Shaping a minibinder against a Gracilibacillus collagen-like protein

The starting design is a 68-residue minibinder modelled against a collagen-like protein from Gracilibacillus, possibly a single domain of it.

Target sequence: MKKSQPYLSLPTISTPTMKHMKLPKNVEILTFVTTSDGEKREYDAEDHHLSESIELFDVEEVSYMLLFVNGMLQPSTHYTVAQGKLVFLTDDVPEKNVPIILQMVKVR

Starting design: GPEELDLPEVKQRVFINRKGKPPIEVTITYKASPEDPPDARRAIAAVLAELEAQGDEEALEVIRAALQ

Co-folded model of the target and the binder:
Amino acid sequence: MKKSQPYLSLPTISTPTMKHMKLPKNVEILTFVTTSDGEKREYDAEDHHLSESIELFDVEEVSYMLLFVNGMLQPSTHYTVAQGKLVFLTDDVPEKNVPIILQMVKVR
Amino acid sequence: GPEELDLPEVKQRVFINRKGKPPIEVTITYKASPEDPPDARRAIAAVLAELEAQGDEEALEVIRAALQ
């Protein structure tokens, strides 16, 4: 039985090659979805109404990250994730109302 | 198929920020090779299904636009 799911328009990049002889037992993926307000450079998963935050993975525990802005995969030099926040490093910020999708993949 | 029996378990947590509303959280678990890209289609499909169940047409519009 072959995989028959159609690909979506999201860009695909090469995943890191596993360097060990055994397959990892667990993969954890955190996908954070938000929209740009056209002004913010920093994004977190906080619920300001409840004063609670959703912690993104600690970058040191992440195997790799994918950031999509308006469906376009971003080079890793355009952003950073630190202290639970996604931070854009480019001169401009994403345009208002465009979607931002960050996937953080932790392979154990 | 038989290859699915050897695959590691993947747990994916999806968080969607919405302006002025609590984030939507969806968790899915499935079997997939870590050498494949994370199955973004499954994660997005789960998010769309949850948003449809909640009747949140505003959030659906945002996510669908991102996929175009």
């Amino acid at each position: 039985m072959k995989k028959s799911q159609p690909y979506l328009s999201l860009p695909t990049i090469s995943t890191p090659t596993m360097k060990h002889m055994k397959l990892p037992k667990n993969v954890e993926i955190l996908t954070f979805v938000t929209t740009s307000d056209g002004e913010k450079r920093e994004y977190d998963a906080e619920d300001h109404h409840l004063s609670e935050s959703i912690e993104l993975f600690d970058v040191e525990e992440v195997s790799y990250m994918l950031l999509f802005v308006n469906g376009m995969l971003q080079p890793s030099t355009h952003y950073t994730v630190a202290q639970g926040k996604l931070v854009f490093l480019t001169d401009d910020v994403p345009e208002k109302n465009v979607p931002i999708i960050l996937q953080m993949v932790k392979v154990r | 198929g038989p290859e699915e029996l050897d695959l590691p378990e993947v747990k994916q947590r999806v968080f969607i920020n919405r302006k002025g509303k609590p984030p939507i959280e969806v968790t899915i678990t499935y079997k997939a090779s870590p050498e494949d890209p994370p199955d973004a289609r499954r994660a997005i499909a789960a998010v769309l299904a949850e948003l449809e169940a909640q009747g949140d047409e505003e959030a659906l519009e945002v996510i669908r636009a991102a996929l175009q």

The binder's first strand lies alongside a target strand, making backbone hydrogen bonds to target V27, I29, T31 and V33. From a loop, binder P38 rests on target I29 and V105, while the third helix reaches target V33 and P99.

All structures and binding changes here are computed predictions, unconfirmed by measurement. Each variant carries substitutions in the binder and is compared with the parent, the best design so far.

1. Problem: Binder P8 lies against target K25, and N17 against target F32 and T34. What follows from P to V at position 8 with N to L at position 17? Solution: The pair is predicted to be helpful and is kept. The pose shifts: V8 stays on target K25, while L17 keeps the backbone bond to target V33, adds one to T34 and touches H48 and L50. Leucine may suit this partly nonpolar patch, though neither substitution is tested alone.

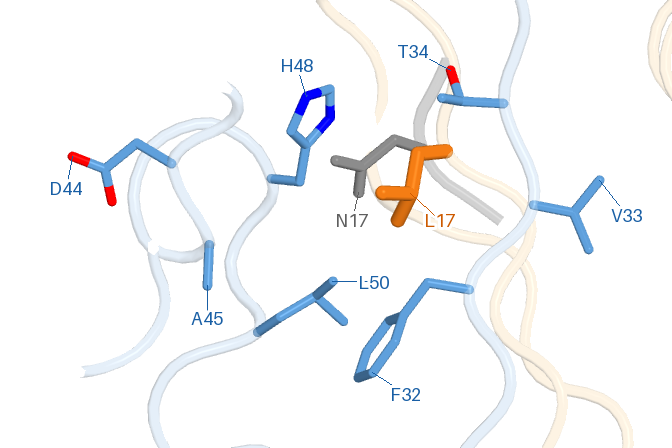
N to L at position 17 near target T34, H48 and L50, with the old side chain gray, the new one orange and target residues blue. In every panel, a dashed line is a polar contact in that particular model; the text follows the consensus of the predictions, so the two can differ.

2. Problem: Binder F15 touches target L30, F32 and S53, while Q68 has no lasting contact. What about F to H at position 15 with Q to N at position 68? Solution: This variant is predicted to be harmful and is dropped. H15 keeps its backbone bonds but trades those neighbours for target I54, and N68 only grazes target N70. The smaller, more polar ring probably covers the hydrophobic surface less well, though N68 could contribute.

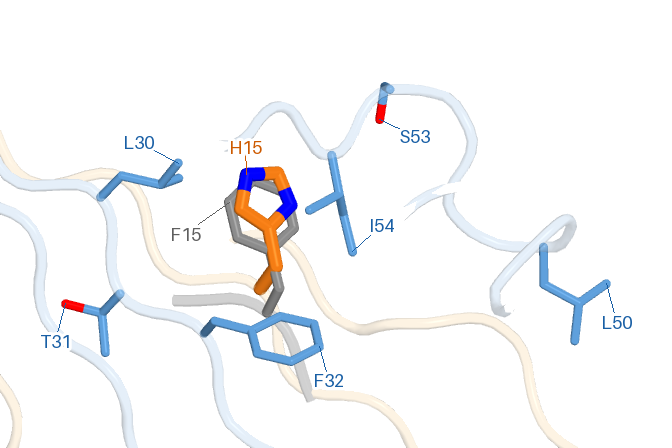
F to H at position 15, with target L30, F32, S53 and I54.

3. Problem: Binder E9 makes backbone bonds to target K25 and V27. How does E to P at position 9 fare? Solution: Predicted to be helpful, it enters the parent. P9 loses the bond to target K25, keeps that to V27 and leans on N26. Binder V8 also reaches target N26, and binder P34 meets target P24, although binder F15 leaves target L30 and S53. The ring may settle this end of the strand.

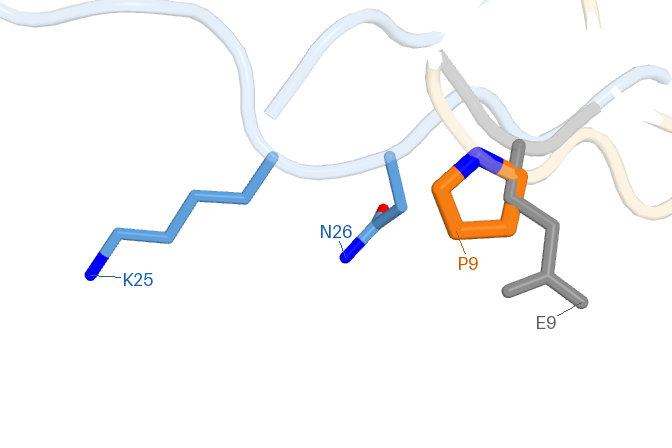
E to P at position 9, beside target K25 and N26.

4. Problem: Binder Q68, the last residue, brushes target N97. What does Q to L at position 68 do? Solution: It is predicted to be harmless, with no gain, so the parent stays. L68 finds no lasting partner, suggesting that the chain's end contributes little.

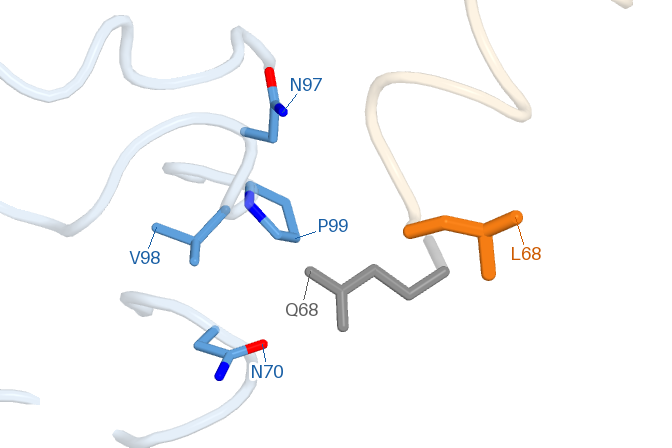
Q to L at position 68, with target N70, N97 and P99.

5. Problem: Binder P9 leans on target N26, while Q12 touches target I29 and hydrogen-bonds to T31 and Q103. What about P to Q at position 9 with Q to E at position 12? Solution: The predicted effect is neutral, and the parent stands. Q9 leaves target N26 but keeps the backbone bond to V27. E12 preserves glutamine's contacts, plausibly because it has a similar shape and also accepts hydrogen bonds.

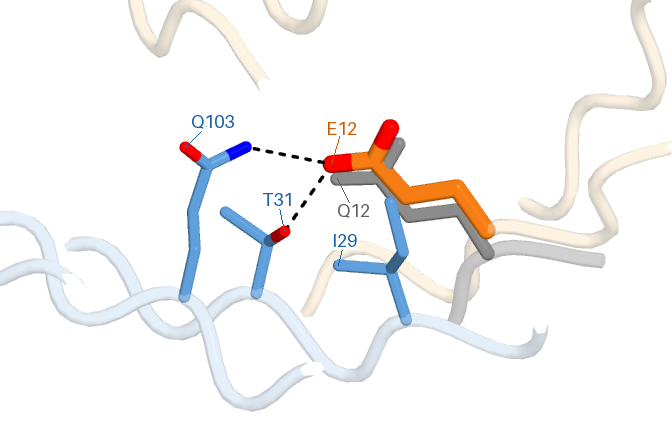
Q to E at position 12, among target I29, T31 and Q103.

6. Problem: Binder G20 sits in a loop, skimming target H49. What happens with G to L at position 20? Solution: The substitution is predicted to be very harmful and is discarded. The binder cannot be placed reliably, so contacts offer no explanation. The loop may need glycine's backbone freedom or lack room for leucine.

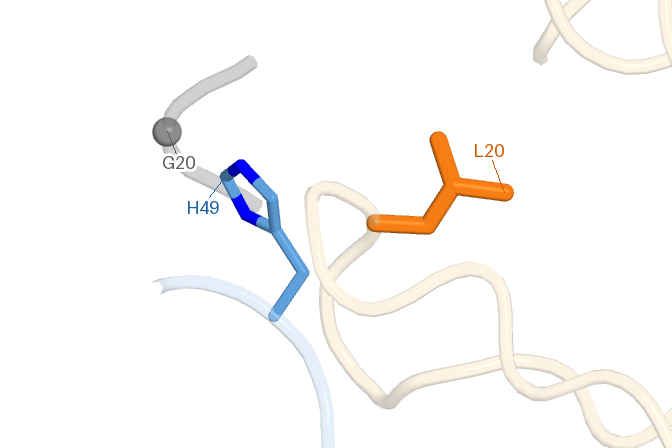
G to L at position 20 near target H49, overlaid on the parent's pose.

7. Problem: Binder P23 rests against target H49 and L50, and binder Y30 grazes target I29. What comes of P to V at position 23 with Y to F at position 30? Solution: The parent stays, as the pair is predicted to be severely harmful. No dependable binding arrangement emerges. Losing proline's rigidity or tyrosine's hydroxyl might disturb the binder's shape, but the two cannot be separated.

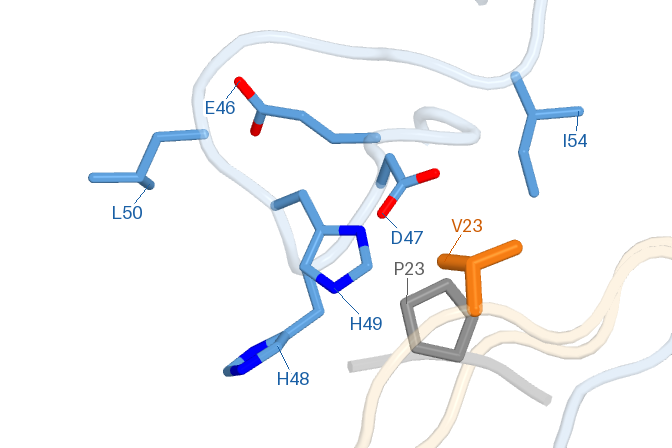
P to V at position 23, with target H49, L50 and I54.

8. Problem: Binder P38 nestles among target I29, Y64, L66, Q103 and V105. How does P to F at position 38 fare? Solution: It is predicted to be harmful and is rejected. F38 retains only target I29. Both side chains are nonpolar, so shape probably matters: the compact ring fits where the larger one does not.

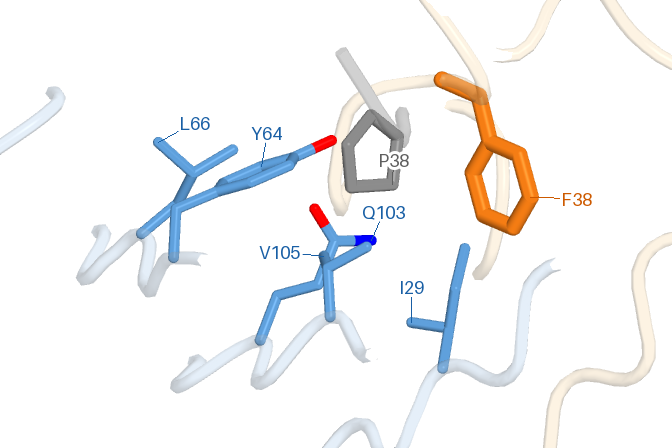
P to F at position 38, facing target I29, Y64, L66, Q103 and V105.

9. Problem: Binder P9 still touches target N26 and bonds to the V27 backbone. What does P to L at position 9 bring? Solution: A harmful effect is predicted, so proline stays. L9 regains the backbone bond to target K25 but leaves N26, and binder Q12 loses its hydrogen bond to target Q103. Glutamine also left N26 without a net cost in variant 5, so the wider rearrangement is the likelier cause.

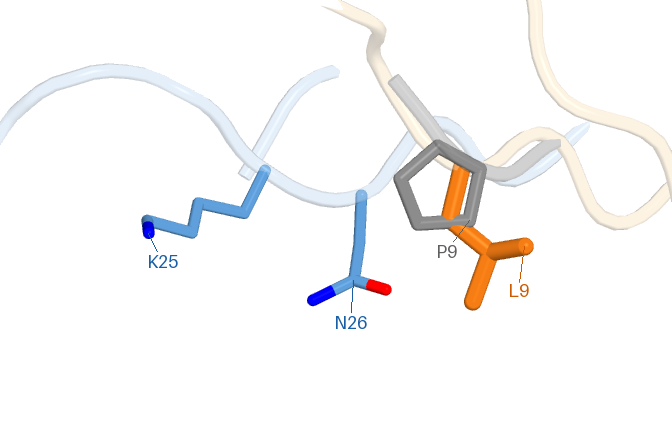
P to L at position 9, beside target K25 and N26.

10. Problem: Binder E35, in a loop, has no consistent target partner. What about E to Y at position 35? Solution: This is predicted to be helpful and is carried forward. Y35 lies against target P24, while binder I63 and A66 pick up target V33 and I101, respectively. Aromatic rings often stack well on proline, which may explain the gain.

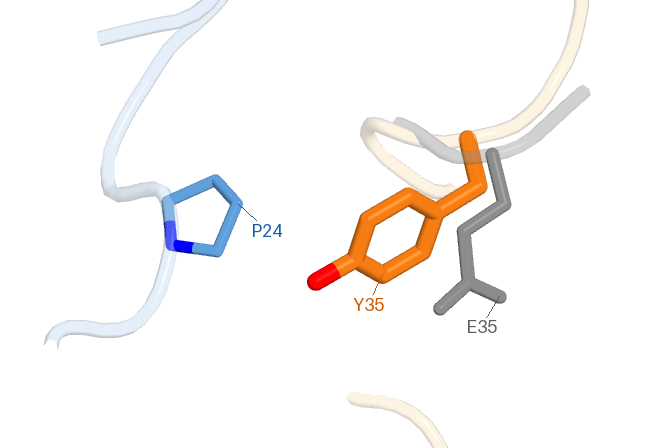
E to Y at position 35, next to target P24.

11. Problem: Binder L17 touches target T34 and bonds through its backbone to V33 and T34, while Y35 covers target P24. What follows from L to M at position 17 with Y to F at position 35? Solution: Together they are predicted to be harmless but no improvement, and neither is kept. M17 gains target F32 and L50 but loses the bond to T34, and F35 only brushes target P24. These conservative swaps may each matter little, or may offset each other.

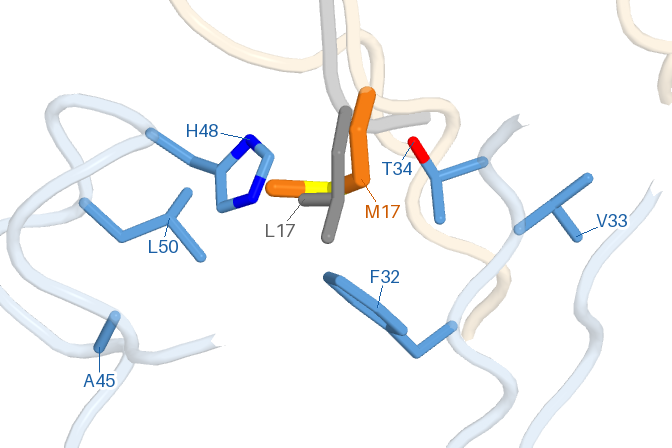
L to M at position 17, with target F32, T34 and L50.

12. Problem: Binder I16 grazes target V33, and A40, in the second helix, makes no lasting contact. What about I to V at position 16 with A to L at position 40? Solution: The combination is predicted to be helpful and becomes the parent. V16 still just skims target V33, whereas L40 reaches target F68 and I101. Reaching a patch that alanine misses is a plausible reason, though V16 may share the credit.

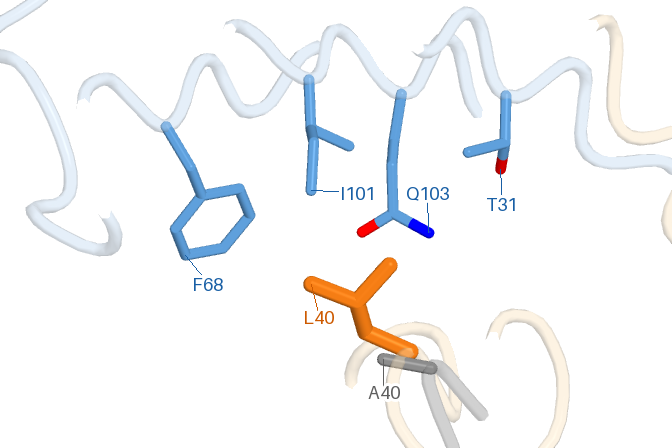
A to L at position 40, with target F68, I101 and Q103.

13. Problem: Binder T27 has no regular target contact, and I44 brushes target V33. How do T to P at position 27 and I to L at position 44 fare? Solution: Both are kept, the pair being predicted to be helpful. P27 remains off the interface, L44 lightly touches target V33 and I101, and binder P38 loses target L66. These contacts do not explain the gain.

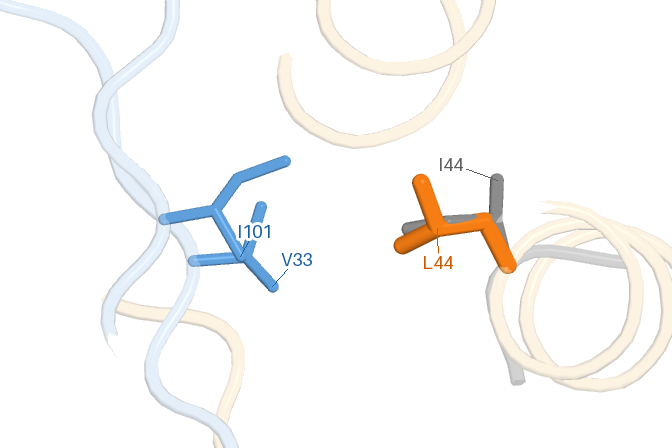
I to L at position 44, near target V33 and I101.

14. Problem: Binder I63, in the third helix, rests on target V33. What does I to M at position 63 do? Solution: The prediction is neutral, leaving the parent in place. M63 touches the same valine, so either hydrophobic side chain seems to serve.

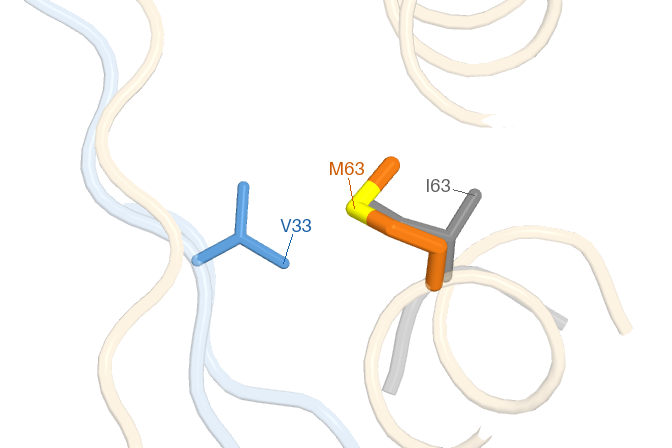
I to M at position 63, against target V33.

15. Problem: Binder L17 makes backbone bonds to target V33 and T34, and D36 skims target Y64. What comes of L to P at position 17 with D to I at position 36? Solution: The variant is predicted to be strongly harmful and is set aside. Its placement on the target is uncertain. Proline lacks a backbone NH and could break the strand pairing here, although I36 may also be responsible.

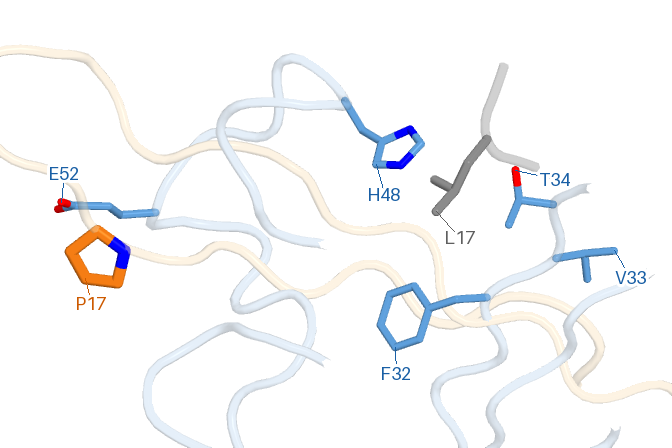
L to P at position 17 near target V33 and T34, overlaid on the parent's pose.

16. Problem: Binder K11 pairs with the backbone of target V27 and I29, and L40 touches target F68 and I101. What about K to Y at position 11 with L to T at position 40? Solution: The pair is predicted to be harmless, with no advantage, and is not adopted. Y11 keeps the pairing and adds target N26. T40 loses target F68, retains I101 and hydrogen-bonds to Q103, so new contacts may offset the lost one.

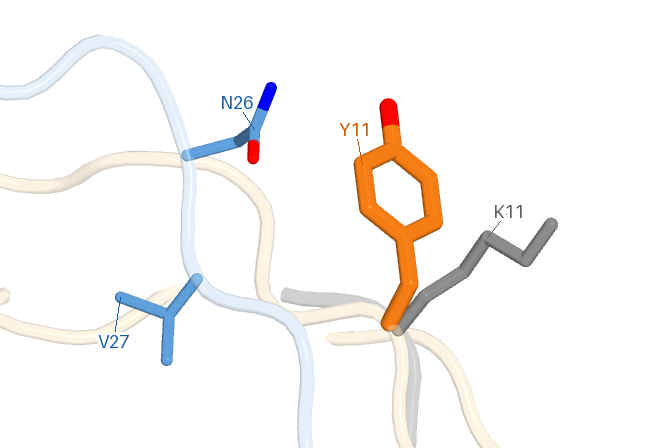
K to Y at position 11, with target N26 and V27.

The best design is variant 13, which carries V8, P9, V16, L17, P27, Y35, L40 and L44. It is predicted to bind far better than the start, with a confidently modelled interface.

Final design: GPEELDLVPVKQRVFVLRKGKPPIEVPITYKASPYDPPDLRRALAAVLAELEAQGDEEALEVIRAALQ

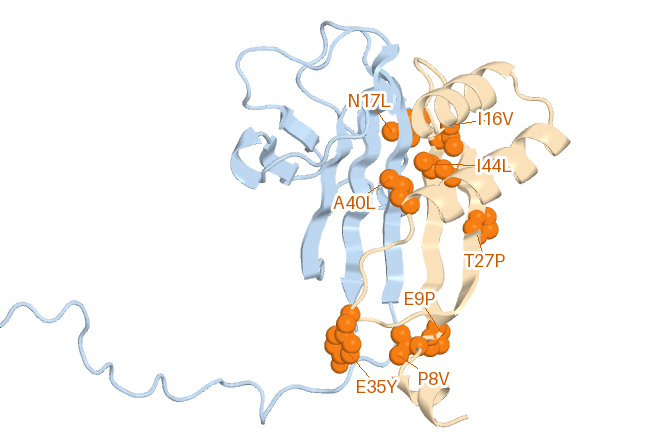
The final complex, with the target pale blue, the binder pale orange and side chains that differ from the start as orange spheres.

The predictions favor a binder whose residues 9 to 17 pair with the target backbone from V27 to T34. Along that strand, they favor proline at 9 (glutamine passes in one paired variant), a hydrogen-bonding glutamine or glutamate at 12, phenylalanine at 15 against target F32, and leucine or methionine at 17.

Beyond the strand, they favor tyrosine, or possibly phenylalanine, at binder position 35 by target P24, and compact proline at 38 among target I29, Y64, Q103 and V105. Position 40 appears to want a side chain that reaches target I101, and 63 a hydrophobic one against target V33.

They argue against leucine at binder positions 9 and 20 and phenylalanine at 38. Histidine at 15, proline at 17, valine at 23, phenylalanine at 30 and isoleucine at 36 also warrant caution, though each is tested only alongside another substitution.